# Mutating a helical minibinder against a bacterial DUF5615 domain-containing protein

The binder covers a mixed surface on a bacterial DUF5615 domain-containing protein. Short helices and loops of the target present prolines, an alanine and a tryptophan, with arginines, histidines and a glutamate nearby. The 83-residue minibinder meets this surface with its second and third helices.

Target sequence: MRVLFDQGTPAPLRNHLPDHHVSTAHELGWNNLKNGELLQQAEFSGFEVLVTTDQNLRYQQNLAGRTIAIVVLSTTSWPRIRTFAHHIANVLASIKPNSYIEILVPRNY

Starting binder sequence: MTRKERKIIRDFLNFLESIKEELSSEDIQEYIDYFEEQLEKGNKKAIYGNAKILYEEVFKELKDEEKKKVFKERLEELKEIAQ

The predicted pose of the binder on its target:
Amino acid sequence: MRVLFDQGTPAPLRNHLPDHHVSTAHELGWNNLKNGELLQQAEFSGFEVLVTTDQNLRYQQNLAGRTIAIVVLSTTSWPRIRTFAHHIANVLASIKPNSYIEILVPRNY
Amino acid sequence: MTRKERKIIRDFLNFLESIKEELSSEDIQEYIDYFEEQLEKGNKKAIYGNAKILYEEVFKELKDEEKKKVFKERLEELKEIAQ
């Protein structure tokens, strides 16, 4: 899948997603886009999934008409995310268009 | 990327190497590898953005106030060159 990381998603997570084509907002020069603009640009550019740490996204944006899937990570902590990266990869492998999934990353390793 | 900007980023990477054993060295090494890759590509904004994420996690784990201060100072230098 073509996967976009938002500005708050730790870039090292890409090392654990080898079956996906990962880009980050920072690398594309989209680091200053607001969530609505980011989602619109991501869909226009052919991204299939947005990975974000912004847990308020669904309250801020109208998602009903979008094809891009959204995965929300419950933390920005790379140590916690890294130990859970296999589960995140499994979610991405089965995610469907227009879906919205929150992944609760455990506090304990 | 200018020589001065490259030195600022390399000094930051050297600082991370000096503290990685106080933290989970595997987690820090993956950030170091990412920053080295982005330095080669000239992606100053990507380096700053991810260094800021790392600062939030390192701040919670560091016990040494002097190292926290150094990290914050390095982060401000990265912010300046990413503008």
């Amino acid at each position: 899948m073509r996967v976009l990381f938002d500005q708050g998603t730790p870039a090292p997570l890409r090392n654990h997603l080898p079956d996906h084509h990962v880009s980050t907002a920072h690398e594309l020069g989209w680091n200053n886009l607001k969530n609505g603009e980011l989602l619109q640009q991501a869909e226009f550019s052919g991204f299939e999934v947005l990975v974000t740490t912004d847990q308020n996204l669904r309250y801020q944006q109208n998602l009903a008409g979008r094809t891009i899937a959204i995965v929300v990570l419950s933390t920005t902590s790379w140590p916690r995310i890294r130990t859970f990266a296999h589960h995140i990869a499994n979610v991405l492998a089965s995610i469907k268009p227009n879906s919205y999934i929150e992944i609760l990353v455990p506090r304990n390793y | 990327m200018t020589r001065k900007e490259r030195k600022i980023i390399r000094d930051f990477l050297n600082f991370l190497e000096s503290i990685k054993e106080e933290l989970s060295s595997e987690d820090i090494q993956e950030y170091i590898d990412y920053f080295e890759e982005q330095l080669e590509k000239g992606n100053k904004k990507a380096i700053y953005g991810n260094a800021k994420i790392l600062y939030e996690e390192v701040f919670k784990e560091l016990k040494d106030e002097e190292k926290k201060k150094v990290f914050k100072e390095r982060l401000e230098e990265l912010k300046e060159i990413a503008q």

All structures and binding effects here are model predictions, not experimental findings. Each mutant is made from, and compared with, the best binder so far, called the working design. Mutations are always in the binder.

## Helix 2 and its neighbors

The first mutant is Q38H. Gln38, on helix 2, only grazes the target's Glu27. The predicted effect is strongly negative, and the starting binder remains the working design. The mutant has no reliable placement on the target. A rigid imidazole may fit less easily than a flexible amide, but so faint an original contact does not explain the size of the loss.

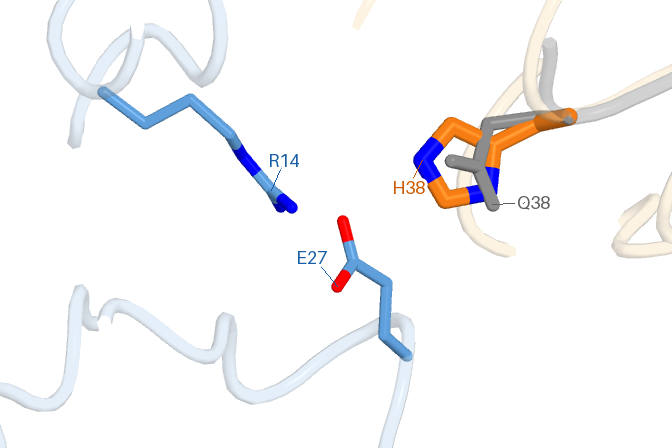
Q38H overlaid on the earlier pose near the target's Arg14 and Glu27, with the old side chain in gray, the new one in orange and target residues in blue. These views use one predicted model apiece and draw its polar contacts as dashes; the description keeps to bonds found in a majority of the models.

S24D and Y31F come together. Ser24 lies in a loop and has no lasting target contact, while Tyr31 on helix 2 rests against the target's Pro12 and Trp78. Predicted binding is greatly improved, and both mutations enter the working design.

Asp24 also stays clear of the target, and Phe31 keeps the tyrosine's partners. The binder's Glu30 now packs against the target's Trp78, and its Glu57 against Pro79. The salt bridge from binder Glu26 to target Arg82 is lost, as is the hydrogen bond from binder Glu30 to target Asn15. Dropping a hydroxyl could suit this nonpolar patch, but the gain cannot be assigned to either mutation alone.

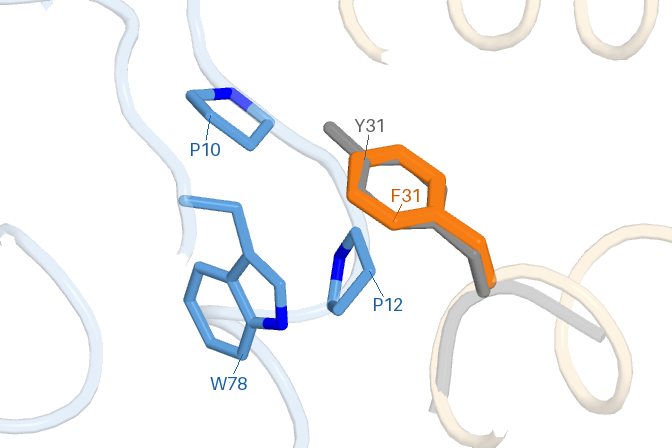
Y31F beside the target's Pro10, Pro12 and Trp78.

Q38D puts a short acid in place of Gln38, which now brushes both Arg14 and Glu27 of the target. The change is computed to be highly unfavorable and is dropped. No dependable bound structure emerges. Repulsion from the target's Glu27 may contribute, although the earlier loss with histidine suggests that charge is not the whole story.

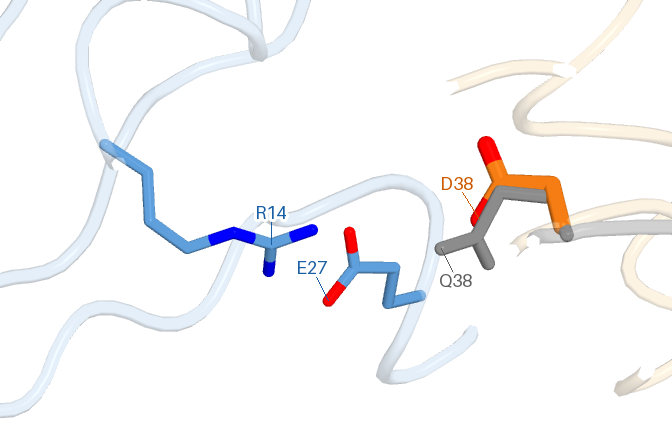
Q38D overlaid on the earlier pose, with the target's Arg14 and Glu27.

F31W enlarges the binder ring that lies against the target's Pro12 and Trp78. This is predicted to destabilize the complex severely, so Phe31 stays. The model cannot place the mutant with confidence. A site that accepts the single ring of tyrosine or phenylalanine probably lacks room for an indole.

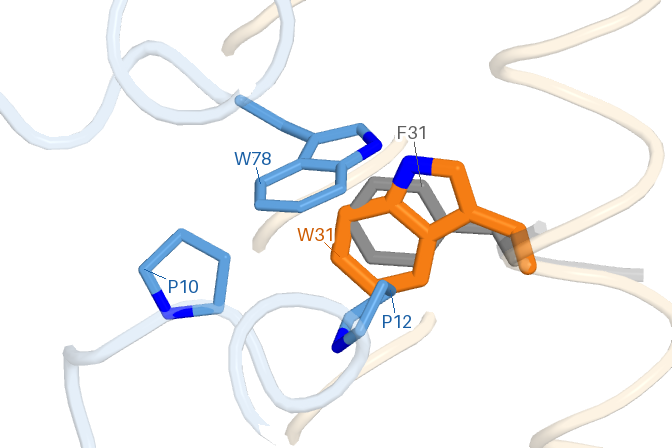
F31W with the target's Pro10, Pro12 and Trp78.

The next mutant combines Y34E and N50L. Tyr34 on helix 2 leans on the target's Ala11 and hydrogen-bonds to its Glu27. Asn50 on helix 3 also lies against Ala11 and hydrogen-bonds to that residue's backbone. Predicted binding is sharply reduced, and neither mutation is kept.

The binding mode becomes uncertain. Glutamate would bring like charges together near the target's Glu27, and a leucine side chain cannot hydrogen-bond to a backbone. Either could account for the loss.

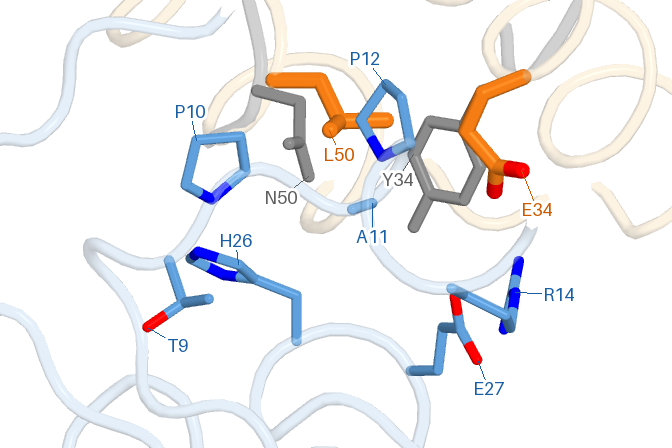
Y34E and N50L overlaid on the earlier pose, around the target's Ala11, Arg14 and Glu27.

Q38K is paired with K45F. Gln38 has its light contact with the target's Arg14 and Glu27, and Lys45 on helix 3 just reaches the target's His26 and Asn31. The predicted effect is very negative, and the working design is unchanged. No convincing complex is obtained. Position 38 has already proved sensitive, so this result says little about phenylalanine at position 45.

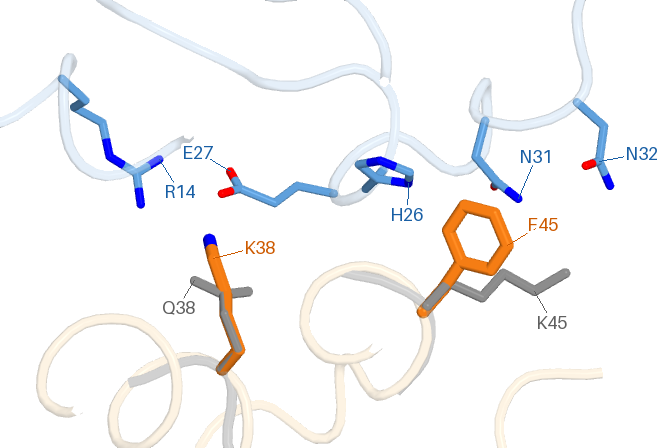
Q38K and K45F overlaid on the earlier pose, near the target's Arg14, His26, Glu27 and Asn31.

## Around the target's Trp78 and Arg82

S25E changes a helix 2 serine that makes no regular contact with the target. Predicted binding is essentially unchanged, and Ser25 is retained. Glu25 finds no partner either, though the neighboring binder Glu26 recovers its salt bridge to the target's Arg82. That pairing appears to add little, perhaps because water competes well for exposed charges.

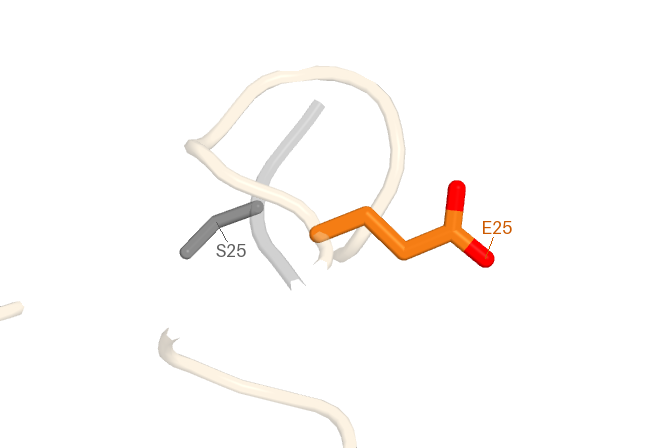
S25E, with no target residue close enough to be drawn.

E30T replaces a helix 2 glutamate that packs against the target's Pro12 and Trp78, hydrogen-bonds to its His16 and forms a salt bridge with its Arg82. The computed effect is strongly unfavorable, so Glu30 stays. The mutant lacks a trustworthy bound position. Threonine is short, uncharged and branched near the backbone, and probably cannot span these partners as a long side chain ending in a carboxylate does.

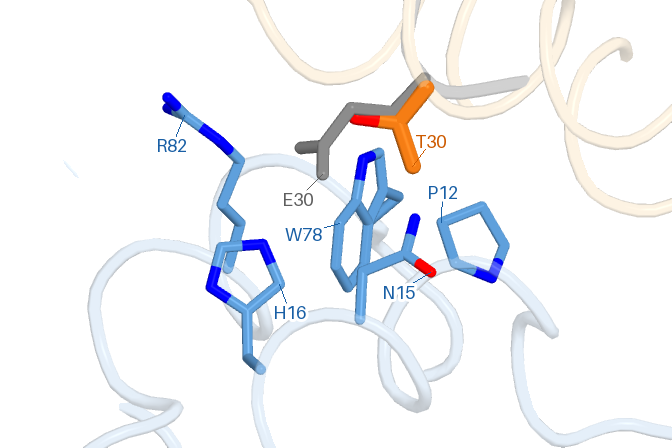
E30T overlaid on the earlier pose, among the target's Pro12, Asn15, His16, Trp78 and Arg82.

E57D shortens an acid on helix 3. Glu57 hydrogen-bonds to the target's Ser77 and lies against both Ser77 and Pro79. The mutation is predicted to stabilize the complex and joins the working design.

Asp57 keeps only the packing against Ser77. Elsewhere, the binder's Asp27 gains packing against the target's Trp78, and its Glu30 regains the hydrogen bond to the target's Asn15. The shorter side chain may let helix 2 settle better, which would make the benefit indirect.

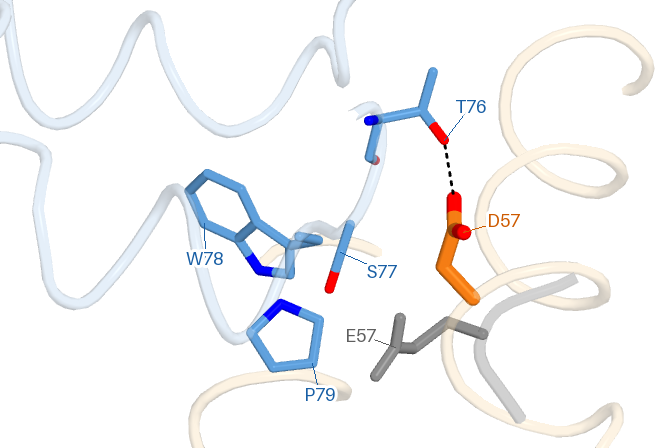
E57D beside the target's Thr76, Ser77, Trp78 and Pro79.

## The face opposite the target's His26 and Glu27

Q38N keeps the amide but removes a methylene from Gln38, which in this working design packs against the target's Glu27. Predicted binding is reduced, and the mutation is set aside. Asn38 makes only glancing contact with Glu27. Glutamine's reach seems to matter, along with its neutral amide, and asparagine's lower helix propensity may add to the cost.

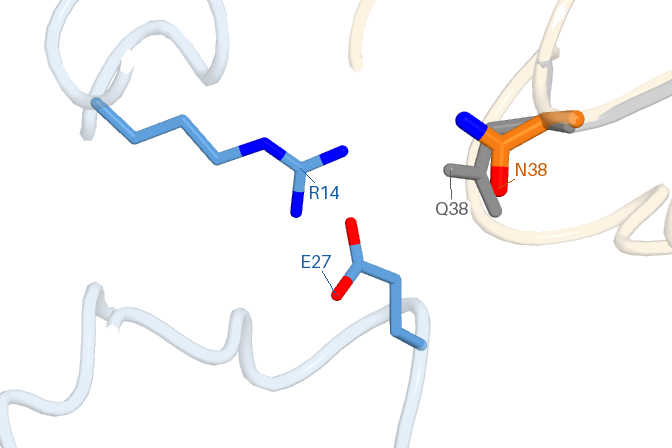
Q38N near the target's Arg14 and Glu27.

Y34R exchanges the tyrosine that packs against the target's Ala11 and hydrogen-bonds to its Glu27. A large destabilization of the complex is predicted, and Tyr34 remains. The model finds no secure arrangement for the mutant. Arginine could in principle pair with Glu27, but it gives up the aromatic ring and brings positive charge close to the target's Arg14. The site seems to need a ring and hydroxyl more than a complementary charge.

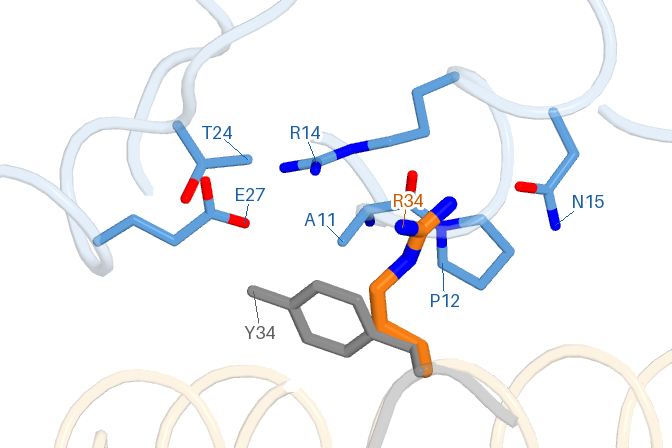
Y34R overlaid on the earlier pose, with the target's Ala11, Arg14 and Glu27.

K45I alters the helix 3 lysine that skims the target's His26 and Asn31. The predicted effect is positive, and Ile45 is carried forward. The isoleucine packs against Asn31. A compact nonpolar side chain probably covers this edge of the site more steadily than a mobile, charged one.

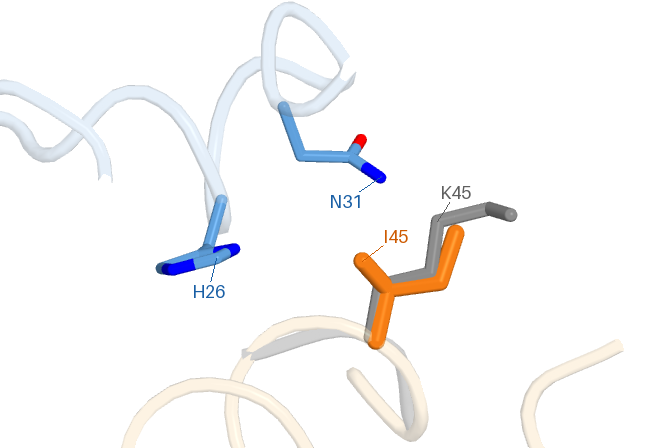
K45I with the target's His26 and Asn31.

## Helix 1 and contacts across the site

I19V trims a helix 1 residue that has no persistent contact with the target. The change is computed to be unfavorable, so Ile19 is kept. Val19 does not engage the target either, but the hydrogen bond from binder Glu30 to target Asn15 disappears. Altered packing within the binder may shift helix 2, though the interface contacts cannot establish this.

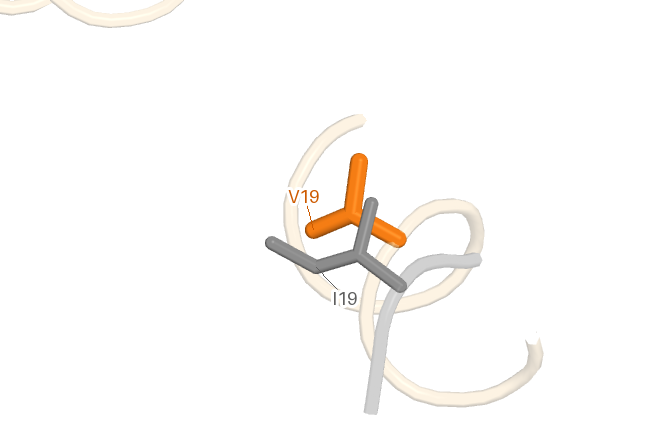
I19V, with no target residue near enough to appear.

I53A removes most of a helix 3 side chain that sits against the target's Gly8 and Pro10. Predicted binding is drastically reduced, and the working design keeps Ile53. The mutant has no well-defined position on the target. Glycine and proline offer a surface that a bulky aliphatic group can cover closely, and alanine likely leaves a gap there.

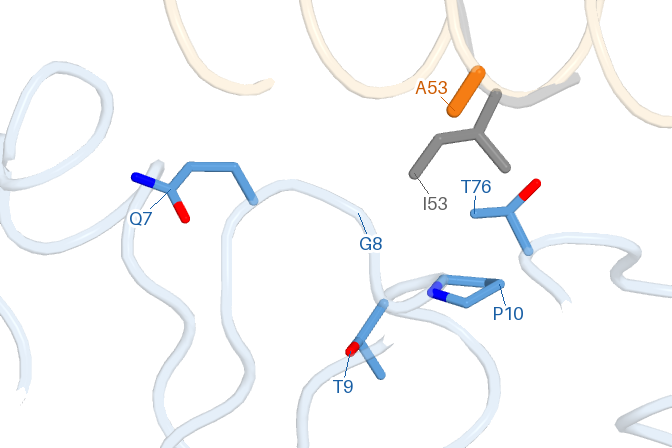
I53A overlaid on the earlier pose, beside the target's Gly8, Pro10 and Thr76.

D27A removes a carboxylate from helix 2. Asp27 forms a salt bridge with the target's Arg82, packs against its Trp78 and Pro79, and has a backbone hydrogen bond with Trp78. The computed effect is favorable, and Ala27 becomes part of the working design.

Alanine keeps the backbone hydrogen bond and the Pro79 contact, while losing the salt bridge and the packing against Trp78. Stripping water from an aspartate beside these rings may cost more than the salt bridge returns. Alanine is also a better helix former.

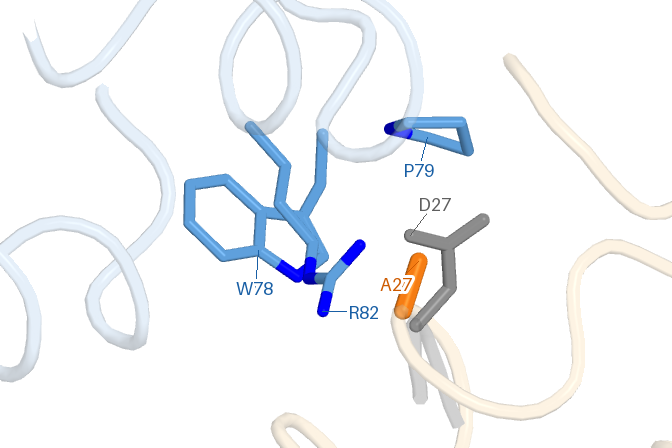
D27A with the target's Trp78, Pro79 and Arg82.

## The C-terminal end of helix 2 and the loop beyond

Q38F places an aromatic ring where Gln38 lightly touches the target's Arg14 and Glu27. The predicted effect is strongly negative, and glutamine stays. Phe38 merely brushes the target's Ala11, and the binder's Tyr34 stops packing against the target's Glu27. The ring appears to be a poor match for these charged neighbors, although the small contact changes hardly explain so large a loss.

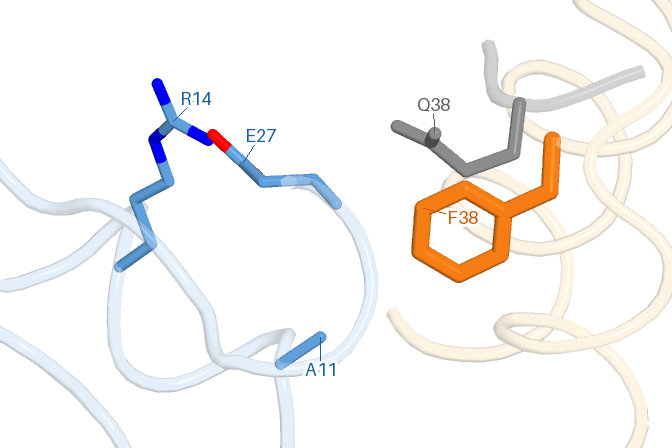
Q38F near the target's Ala11, Arg14 and Glu27.

N43D adds a charge in the loop between helices 2 and 3, where Asn43 is in marginal contact with the target's His26 and Glu27. Predicted binding stays about level, and the mutation is not adopted. Asp43 grazes only Glu27, and the binder's Tyr34 again loses its packing against that residue. That packing therefore seems dispensable, and position 43 is probably too peripheral for the added charge to matter.

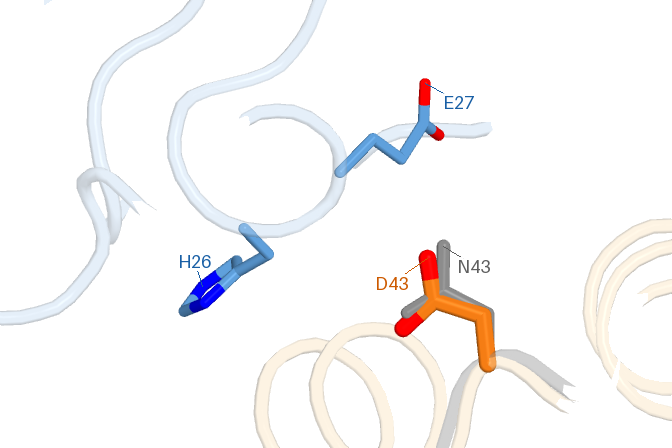
N43D beside the target's His26 and Glu27.

## Pro12 and Trp78 of the target

F31S replaces the binder ring packed against the target's Pro12 and Trp78 with a small polar group. This is predicted to destabilize the complex, so Phe31 is retained. Ser31 scarcely reaches either partner. The binder's Glu30 also loses its hydrogen bond to the target's Asn15, and Tyr34 its packing against the target's Glu27. Serine seems to underfill a space that tryptophan overfills.

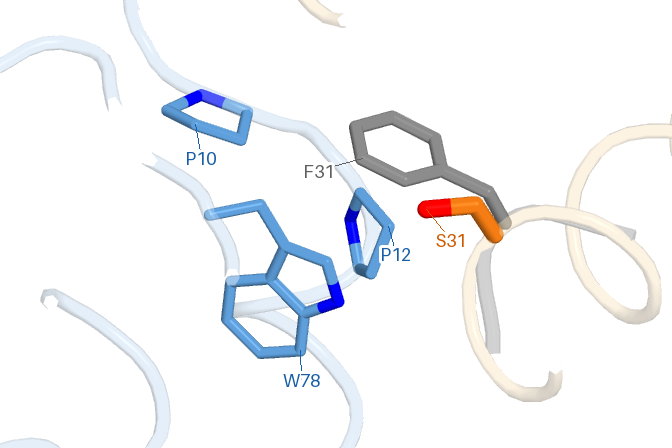
F31S with the target's Pro10, Pro12 and Trp78.

D24Y and E30I are made together. Asp24 just touches the target's Pro79. Glu30 hydrogen-bonds to the target's Asn15 and His16, packs against His16 and Trp78, and forms a salt bridge with Arg82. The pair is computed to be highly unfavorable, and neither is carried forward.

No reliable complex is predicted. Isoleucine cannot make the glutamate's polar interactions, and E30T suggests that losing Glu30 could be enough, but the tyrosine's contribution is unknown.

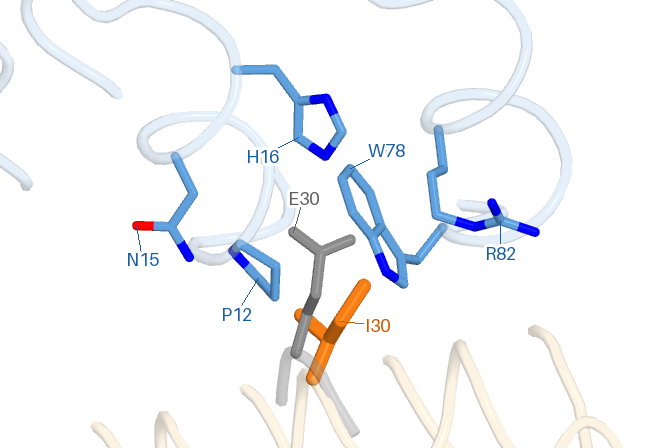
E30I overlaid on the earlier pose, among the target's Pro12, Asn15, His16, Trp78 and Arg82.

## What the target wants from a binder

The best design overall carries S24D, D27A, Y31F, K45I and E57D. Its predicted binding is greatly improved over the starting binder, and its interface is modelled with confidence.

Final binder sequence: MTRKERKIIRDFLNFLESIKEELDSEAIQEFIDYFEEQLEKGNKIAIYGNAKILYEDVFKELKDEEKKKVFKERLEELKEIAQ

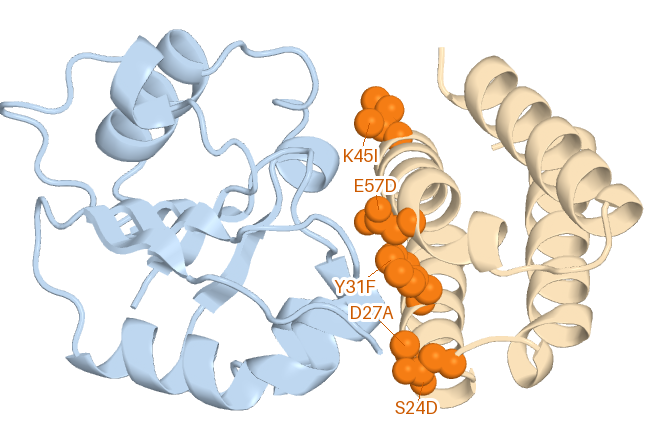
The whole final complex, with the target in pale blue, the binder in pale orange and side chains that differ from the start as orange spheres.

The predictions favor closely fitted nonpolar side chains over the target's prolines: a single aromatic ring at binder position 31 against Pro12 and Trp78, and a bulky aliphatic residue at 53 over Gly8 and Pro10. Around these, they favor the binder's Glu30 reaching to the target's Asn15, His16 and Arg82, and its Tyr34 spanning the target's Ala11 and Glu27. Binder Asn50 hydrogen-bonds to the Ala11 backbone, though it is never tested alone. Glutamine outperforms every replacement tried at 38, despite its light contacts.

Toward the edges, the predictions prefer alanine at binder position 27 against the target's Pro79, aspartate at 57 beside its Ser77, and isoleucine at 45 against its His26 and Asn31. They argue against tryptophan or serine at 31, a charged residue at 34, removing the acid at 30, and shrinking Ile53 or even Ile19, which lies away from the interface. Salt bridges are best judged one by one: of the binder acids that reach the target's Arg82, Glu30 appears essential, Glu26 seems to add little, and Asp27 is better replaced.